# Substitutions in a minibinder against Rad51

The target is Rad51 from Nitrosopumilus: MISTGLEKLDEFLSGGIPDGVIVDIFGGNGTGKTQLLLQLCINSIKNGGSVLYLDTTGGFRPERILEIQKQFGIEFDCLEKITVSRIRNTSEQIKSINNFGKNHFSLIVIDNITDLFSYEYKNDESIFEKNSLFMKYLNQLSKFAITNKIPIIITNMIRILDDKEVENMKSAVDPFTHIKIHLTKNSSKFQGQIYWAFDKQSFSYTINKMGLSHNSEDI

The starting binder: SPFRFSREDARLQARRLAELAQFAGKLTKEDIEEALGIFDEKWGKMDPGDAEQVRKDMEDIIKEVMENR

Backbone model:
């Protein structure tokens, strides 16, 4: 079980992220998706684990891990426990599943799950073929997580439809995800929603030098 | 061709969802009916005959997990 670093969110999860699930963290830019993701990586390593980090955007910054590590007073080198793979196209993303079992990873991260599929869908003639391929990939991903009892954390972007935030490729993602965390920002206020076990809970958080937090003194 | 769950894969997802619901303490009749509603929505990507049999399998799996835990 992996702590999120947010006490109230961990309470909603009955202690933290369970094994054998896909967790989907989605939201707009600047909502703290990457910060929450890195907190989960560090907390998995603190539990004695190791992480496979699939970077589809080129956005991974090892300096951020070192900064969080320093702020939490962690003397162990967390970066040595993170295997980063730069994924450049959908073929590479799909094939990456073959490497999941090689090093007894305690956590697998995919940042971002839809970016490459959205980029490679450029015309109407290919969209049904690629959507089917994407859902087959998500099915393989979900089966791996469940059967091997390893949590997989994915991140995703939003799109604006009719002035509302909608998760990118939501209809393809929803059948395969077990825990969904929606991060939002309105001015300087951060609000999150978690969906799991047929329940929806809301929480407030802040983003600061110590990471994502919510306590009564900051609210 | 649209993506379609195999019966085996659908049963795996149903069991995992039921296990998570039980872990979270969601054991009411309303929780079971909500889980079936979610599966009905998600399984609309299957052939109608396969979907009916898979839905019955899901009902049995959900009851098994929630009654035995």
């Amino acid at each position: 079980m992996i702590s999120t670093g947010l006490e109230k969110l961990d309470e909603f999860l009955s202690g933290g992220i369970p094994d054998g699930v896909i967790v989907d963290i989605f939201g707009g830019n600047g909502t703290g998706k990457t910060q929450l993701l890195l907190q989960l990586c560090i907390n998995s390593i603190k539990n004695g684990g190791s992480v496979l980090y699939l970077d589809t955007t080129g956005g991974f910054r090892p300096e951020r891990i070192l900064e969080i590590q320093k702020q939490f007073g962690i003397e162990f080198d967390c970066l040595e426990k993170i295997t980063v793979s730069r994924i450049r196209n959908t073929s590479e993303q799909i094939k990456s599943i073959n490497n999941f079992g090689k090093n007894h990873f305690s956590l697998i991260v995919i940042d971002n799950i839809t970016d490459l599929f959205s980029y490679e869908y450029k015309n109407d003639e290919s969209i049904f073929e690629k959507n089917s391929l994407f859902m087959k990939y998500l099915n393989q991903l979900s089966k791996f997580a469940i059967t091997n009892k390893i949590p997989i954390i994915i991140t995703n972007m939003i799109r604006i439809l009719d002035d509302k935030e909608v998760e990118n490729m939501k209809s393809a993602v929803d059948p395969f995800t077990h825990i969904k965390i929606h991060l939002t920002k309105n001015s300087s206020k951060f609000q999150g929603q978690i969906y799991w076990a047929f329940d929806k809970q809301s929480f407030s958080y802040t983003i600061n030098k110590m990471g994502l937090s919510h306590n009564s003194e900051d609210i | 061709s649209p993506f379609r769950f195999s019966r085996e894969d659908a049963r795996l997802q149903a069991r995992r969802l039921a296990e998570l619901a039980q872990f979270a303490g969601k054991l009411t009749k309303e929780d079971i009916e909500e889980a079936l509603g979610i599966f009905d929505e998600k399984w609309g990507k299957m052939d109608p005959g396969d979907a009916e049999q898979v839905r019955k399998d899901m009902e049995d799996i959900i009851k098994e997990v929630m009654e035995n835990r």

All structures and binding changes here are computed predictions, with no measurement to confirm them.

## Helix 1 and the loops

The first candidate carries F23R and R69K. Binder F23 rests on target M1, S14 and W196, while R69 has no lasting contact. Introduced together, the substitutions improve predicted affinity, and this candidate becomes the parent. R23 keeps those partners, adds target P18, and hydrogen-bonds to the backbone of L13, S14 and G16. Since K69 makes no steady contact, these bonds are the likelier cause, though neither substitution is tested alone.

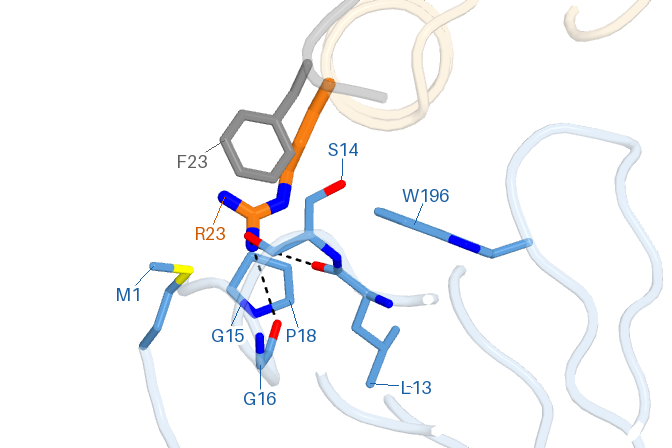
F23R, with the old side chain gray, the new one orange, and target residues including L13, S14, G16 and W196 blue. Each close-up shows one of several predicted models, with close polar atoms joined by dashes; the text goes by what most predictions agree on, which may be fewer bonds.

Next come F3I and D9E. Binder F3 lies against target M135, K136, N139 and F176; D9 hydrogen-bonds to target N139 and pairs with K143. As long as both are included, the binder is expected to underperform the parent. E9 preserves the aspartate's interactions, but I3 loses target N139 and F176, suggesting that isoleucine cannot cover the ring's footprint.

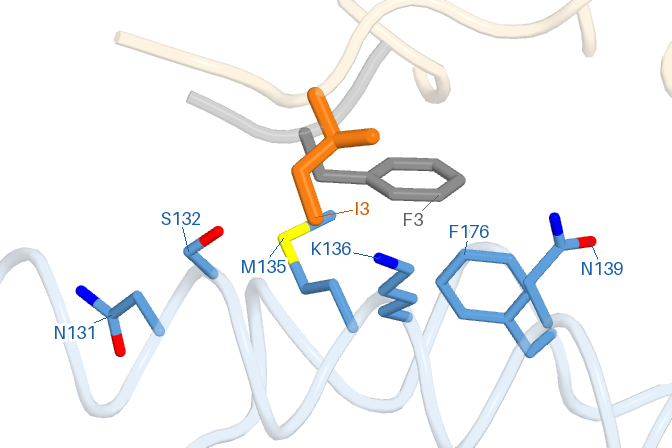
F3I beside target M135, K136, N139 and F176.

D47N neutralizes a binder loop residue with no stable target contact. Of parent and variant, neither is predicted to bind better, so the parent stays. N47 also finds no partner, which probably explains the tolerance.

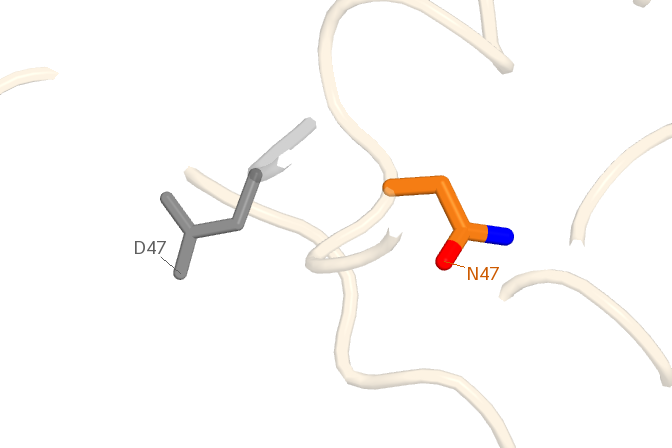
D47N, with the old binder overlaid on the new pose and no target residue near enough to draw.

A21S adds a hydroxyl where helix 1 only grazes target A197. Basically, it moves predicted binding nowhere and is not kept. S21 makes the same glancing contact, apparently too marginal to matter in this parent.

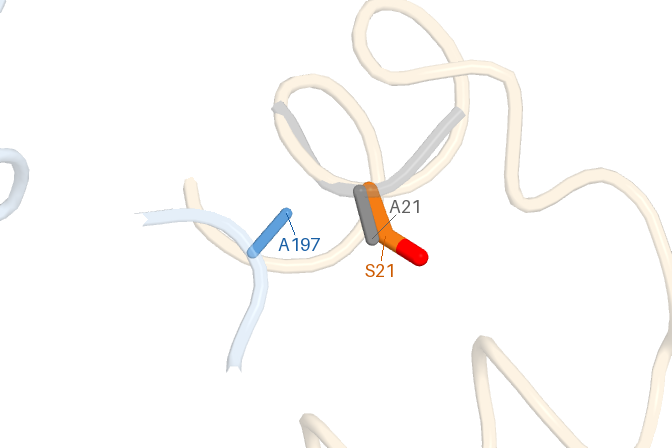
A21S near target A197.

L12F enlarges a helix 1 residue lying on target K143 and I146. Against the target, this form is predicted to perform worse than the parent. F12 keeps both partners, but binder R23 loses its bond to target G16, and binder K26 its salt bridge to target D199. The ring may nudge the helix enough to disturb distant contacts.

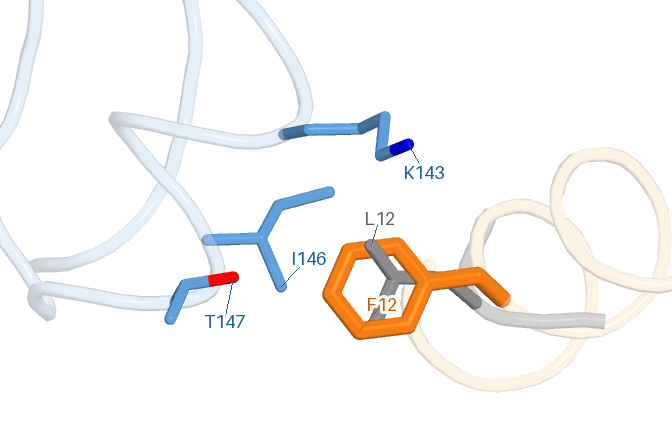
L12F beside target K143, I146 and T147.

L17H and L20R alter the middle of helix 1, where both leucines touch target H178 and L20 also meets target V21. Owing to the pair, the modelled complex strengthens, and both pass into the parent. H17 stays on target H178, while R20 leaves V21, reaches W196 and bonds to the H178 backbone. Binder A21, K26 and A51 gain contacts with target F198, A197 and P175, respectively, so better overall seating may contribute.

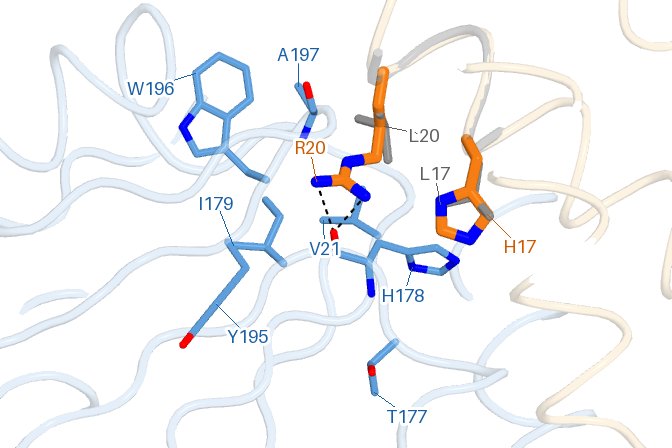
L17H and L20R around target V21, H178 and W196.

F3H and R23G follow. Binder F3 covers target M135, K136, N139 and F176, whereas R23 only brushes target P18 in this parent's model. Introduced into the binder, the pair severely compromises predicted affinity. No reliable pose emerges, so contacts cannot explain the loss. Histidine is more polar than phenylalanine and glycine destabilizes helices; either could matter.

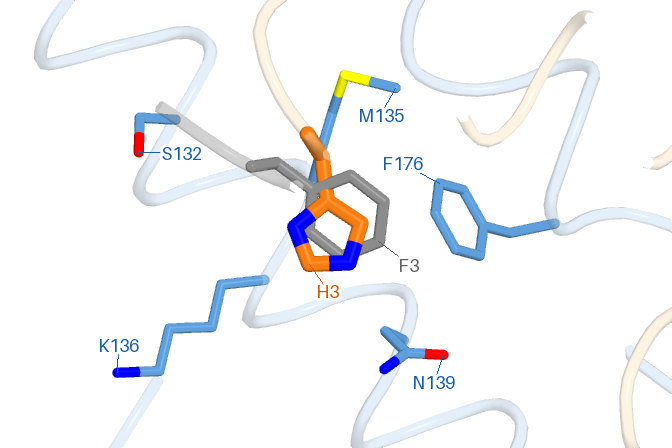
F3H with target S132, M135, K136, N139 and F176.

R20L restores leucine in place of the arginine that touches target W196 and bonds to the H178 backbone. With it included, the binder is expected to outbind the parent, and it becomes the new parent. L20 nestles against target V21, H178 and W196, and binder R23 regains target M1 and S14. Nonpolar packing seems worth more here than the hydrogen bond. The reversion also isolates L17H as beneficial, although histidine's unchanged partner does not reveal why.

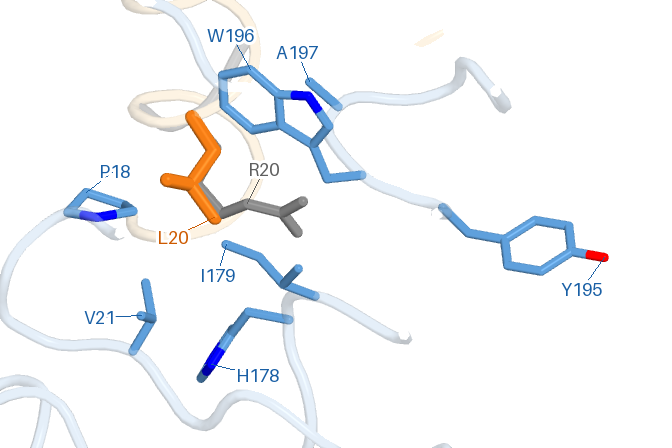
R20L among target V21, H178 and W196.

A14L and A24K replace two helix 1 alanines: A14 has no steady partner, and A24 touches target W196. Between parent and variant, the prediction favors neither, and both alanines stay. L14 remains unengaged, while K24 keeps target W196 and adds A197, a salt bridge to D199 and a hydrogen bond to Q201. Such polar contacts may only repay the cost of displacing water.

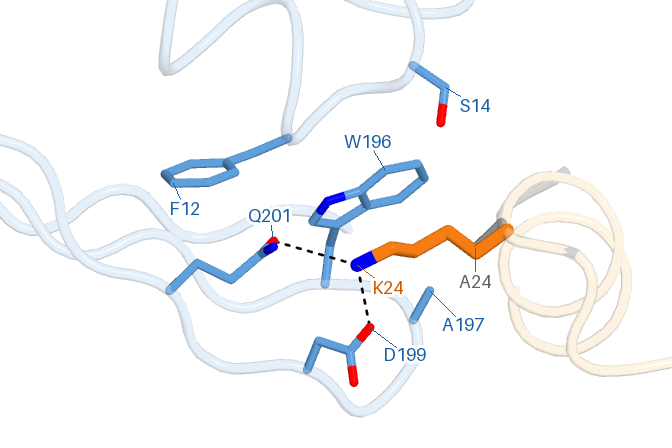
A24K near target W196, A197, D199 and Q201.

The next candidate combines R16V and A21I. Binder R16 bonds to the backbone of target D19 and G20 and leans on I146; A21 now sits on target F198. Basically, the pair pushes predicted binding far downward. V16 touches target I146 and H178 but cannot supply the hydrogen bonds, and I21 stays on target F198. Lost bonds, crowding at position 21, or both may be responsible.

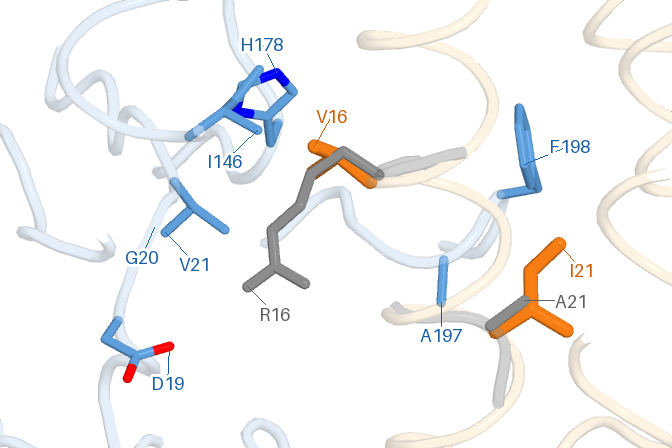
R16V and A21I with target D19, G20, I146, H178 and F198.

A21T alone changes the alanine resting on target F198. This form performs far worse than the parent in the prediction. T21 only skims target A197 and F198, and binder S1 loses its bonds to target S132 and K136. A branched side chain probably fits this close approach poorly. The serine tolerated earlier is smaller, and its parent lacks this F198 contact.

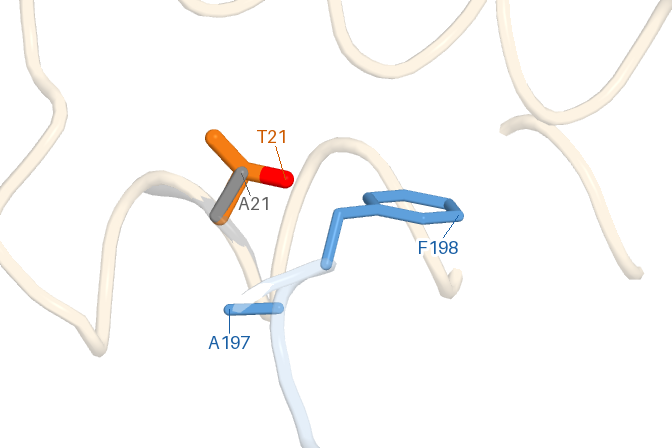
A21T beside target A197 and F198.

## Helix 3 and the rest of the binding face

R55K changes a helix 3 arginine that lies on target P175 and bonds to the backbone of D174, P175 and T177. With this substitution, the modelled complex holds about as before, and the parent is retained. K55 loses the bond to target P175 but keeps the rest, so lysine appears able to do much the same job.

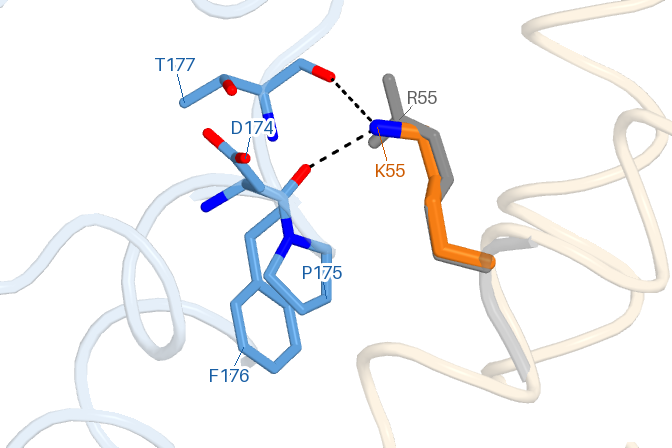
R55K beside target D174, P175, F176 and T177.

R16E and R55I replace the arginines that bond to the target backbone at D19 and G20 and at D174, P175 and T177, respectively. Introduced together, they compromise predicted affinity. E16 touches target I146 and H178, and I55 touches target P175, but all those bonds vanish. Neither side chain can donate to a backbone carbonyl, a plausible cause that cannot be assigned to one site.

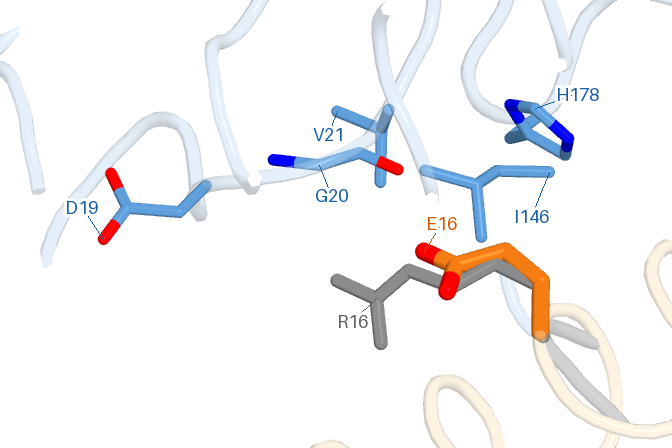
R16E near target D19, G20, I146 and H178.

F5M and E59L change a binder loop residue touching target F176 and a helix 3 residue touching target F198. As long as both are present, the binder is expected to fall far short of the parent. M5 still meets target F176, but L59 has no lasting contact, and binder S1 releases target K136. Losing either the ring or the glutamate's packing could be costly.

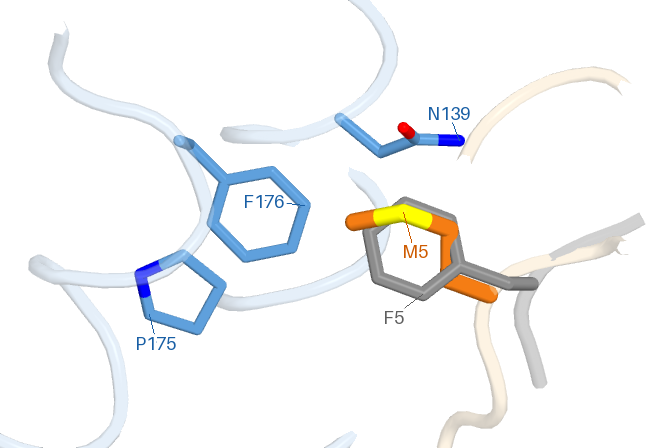
F5M with target N139, P175 and F176.

## The two ends of helix 1

R23N and A24L come together. Binder R23 contacts target M1, S14, P18 and W196 and bonds to the backbone of L13, S14 and G16; A24 touches target W196. Of the two designs, the parent is by far the better predicted binder. N23 scarcely reaches target S14, L24 meets target L13 and W196, and the binder shifts position. Asparagine is probably too short for the backbone bonds, and leucine's bulk may displace the helix.

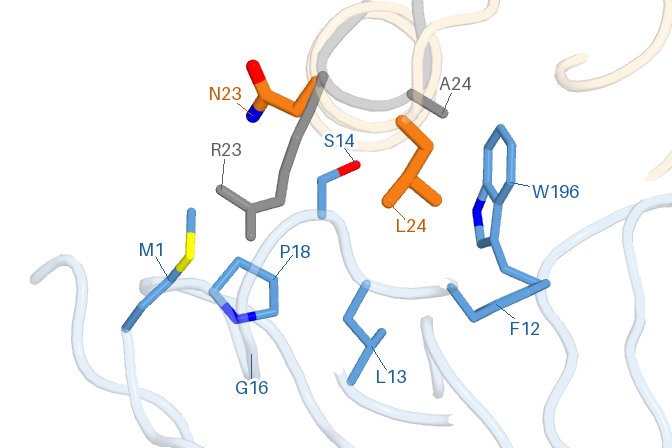
R23N and A24L among target L13, S14, G16 and W196.

L12R puts a charge where the binder's leucine lies on target K143 and I146. Basically, predicted binding goes nowhere, and leucine stays. R12 keeps both contacts, presumably through its aliphatic stem, despite the like charge on target K143. Binder D9 loses its salt bridge to that lysine at little apparent cost.

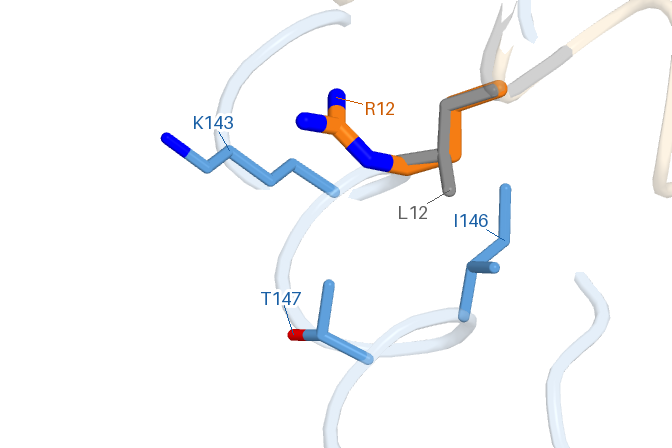
L12R beside target K143, I146 and T147.

D9N neutralizes the binder aspartate that bonds to target N139 and pairs with K143. Against the target, this form is predicted to perform on a par with the parent, and it is not adopted. N9 hardly touches either residue, again suggesting that the salt bridge contributes little.

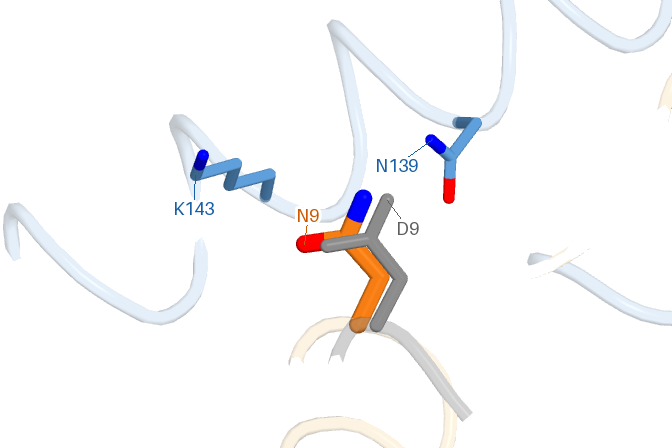
D9N near target N139 and K143.

## The whole interface

The best design carries L17H, F23R and R69K, has a confidently modelled interface, and is predicted to bind far better than the start: SPFRFSREDARLQARRHAELAQRAGKLTKEDIEEALGIFDEKWGKMDPGDAEQVRKDMEDIIKEVMENK

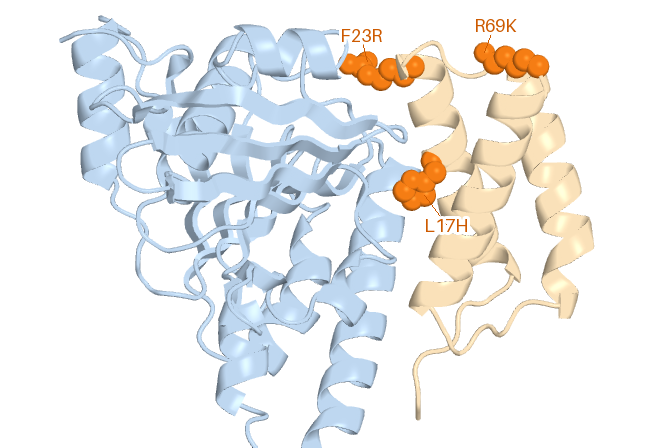
The final complex, with the target pale blue, the binder pale orange, and side chains that differ from the start as orange spheres.

The predictions favor long hydrogen-bond donors facing the target's exposed backbone: binder R23 at target L13, S14 and G16, binder R16 at target D19 and G20, and arginine or lysine at binder position 55 beside target D174 and T177. Much of this evidence comes from paired substitutions, so individual contributions remain uncertain.

They also favor closely fitted packing: binder H17 on target H178, binder L20 on target V21 and W196, and a small alanine at binder position 21 against target F198. The binder's aromatic F3 and F5 near target F176, and its E59 on target F198, appear worth keeping.

Salt bridges from binder positions 9 and 24 bring little predicted benefit. The models disfavor phenylalanine at binder position 12, branched side chains at 21, and replacements that give up the backbone hydrogen bonds at 16, 23 or 55.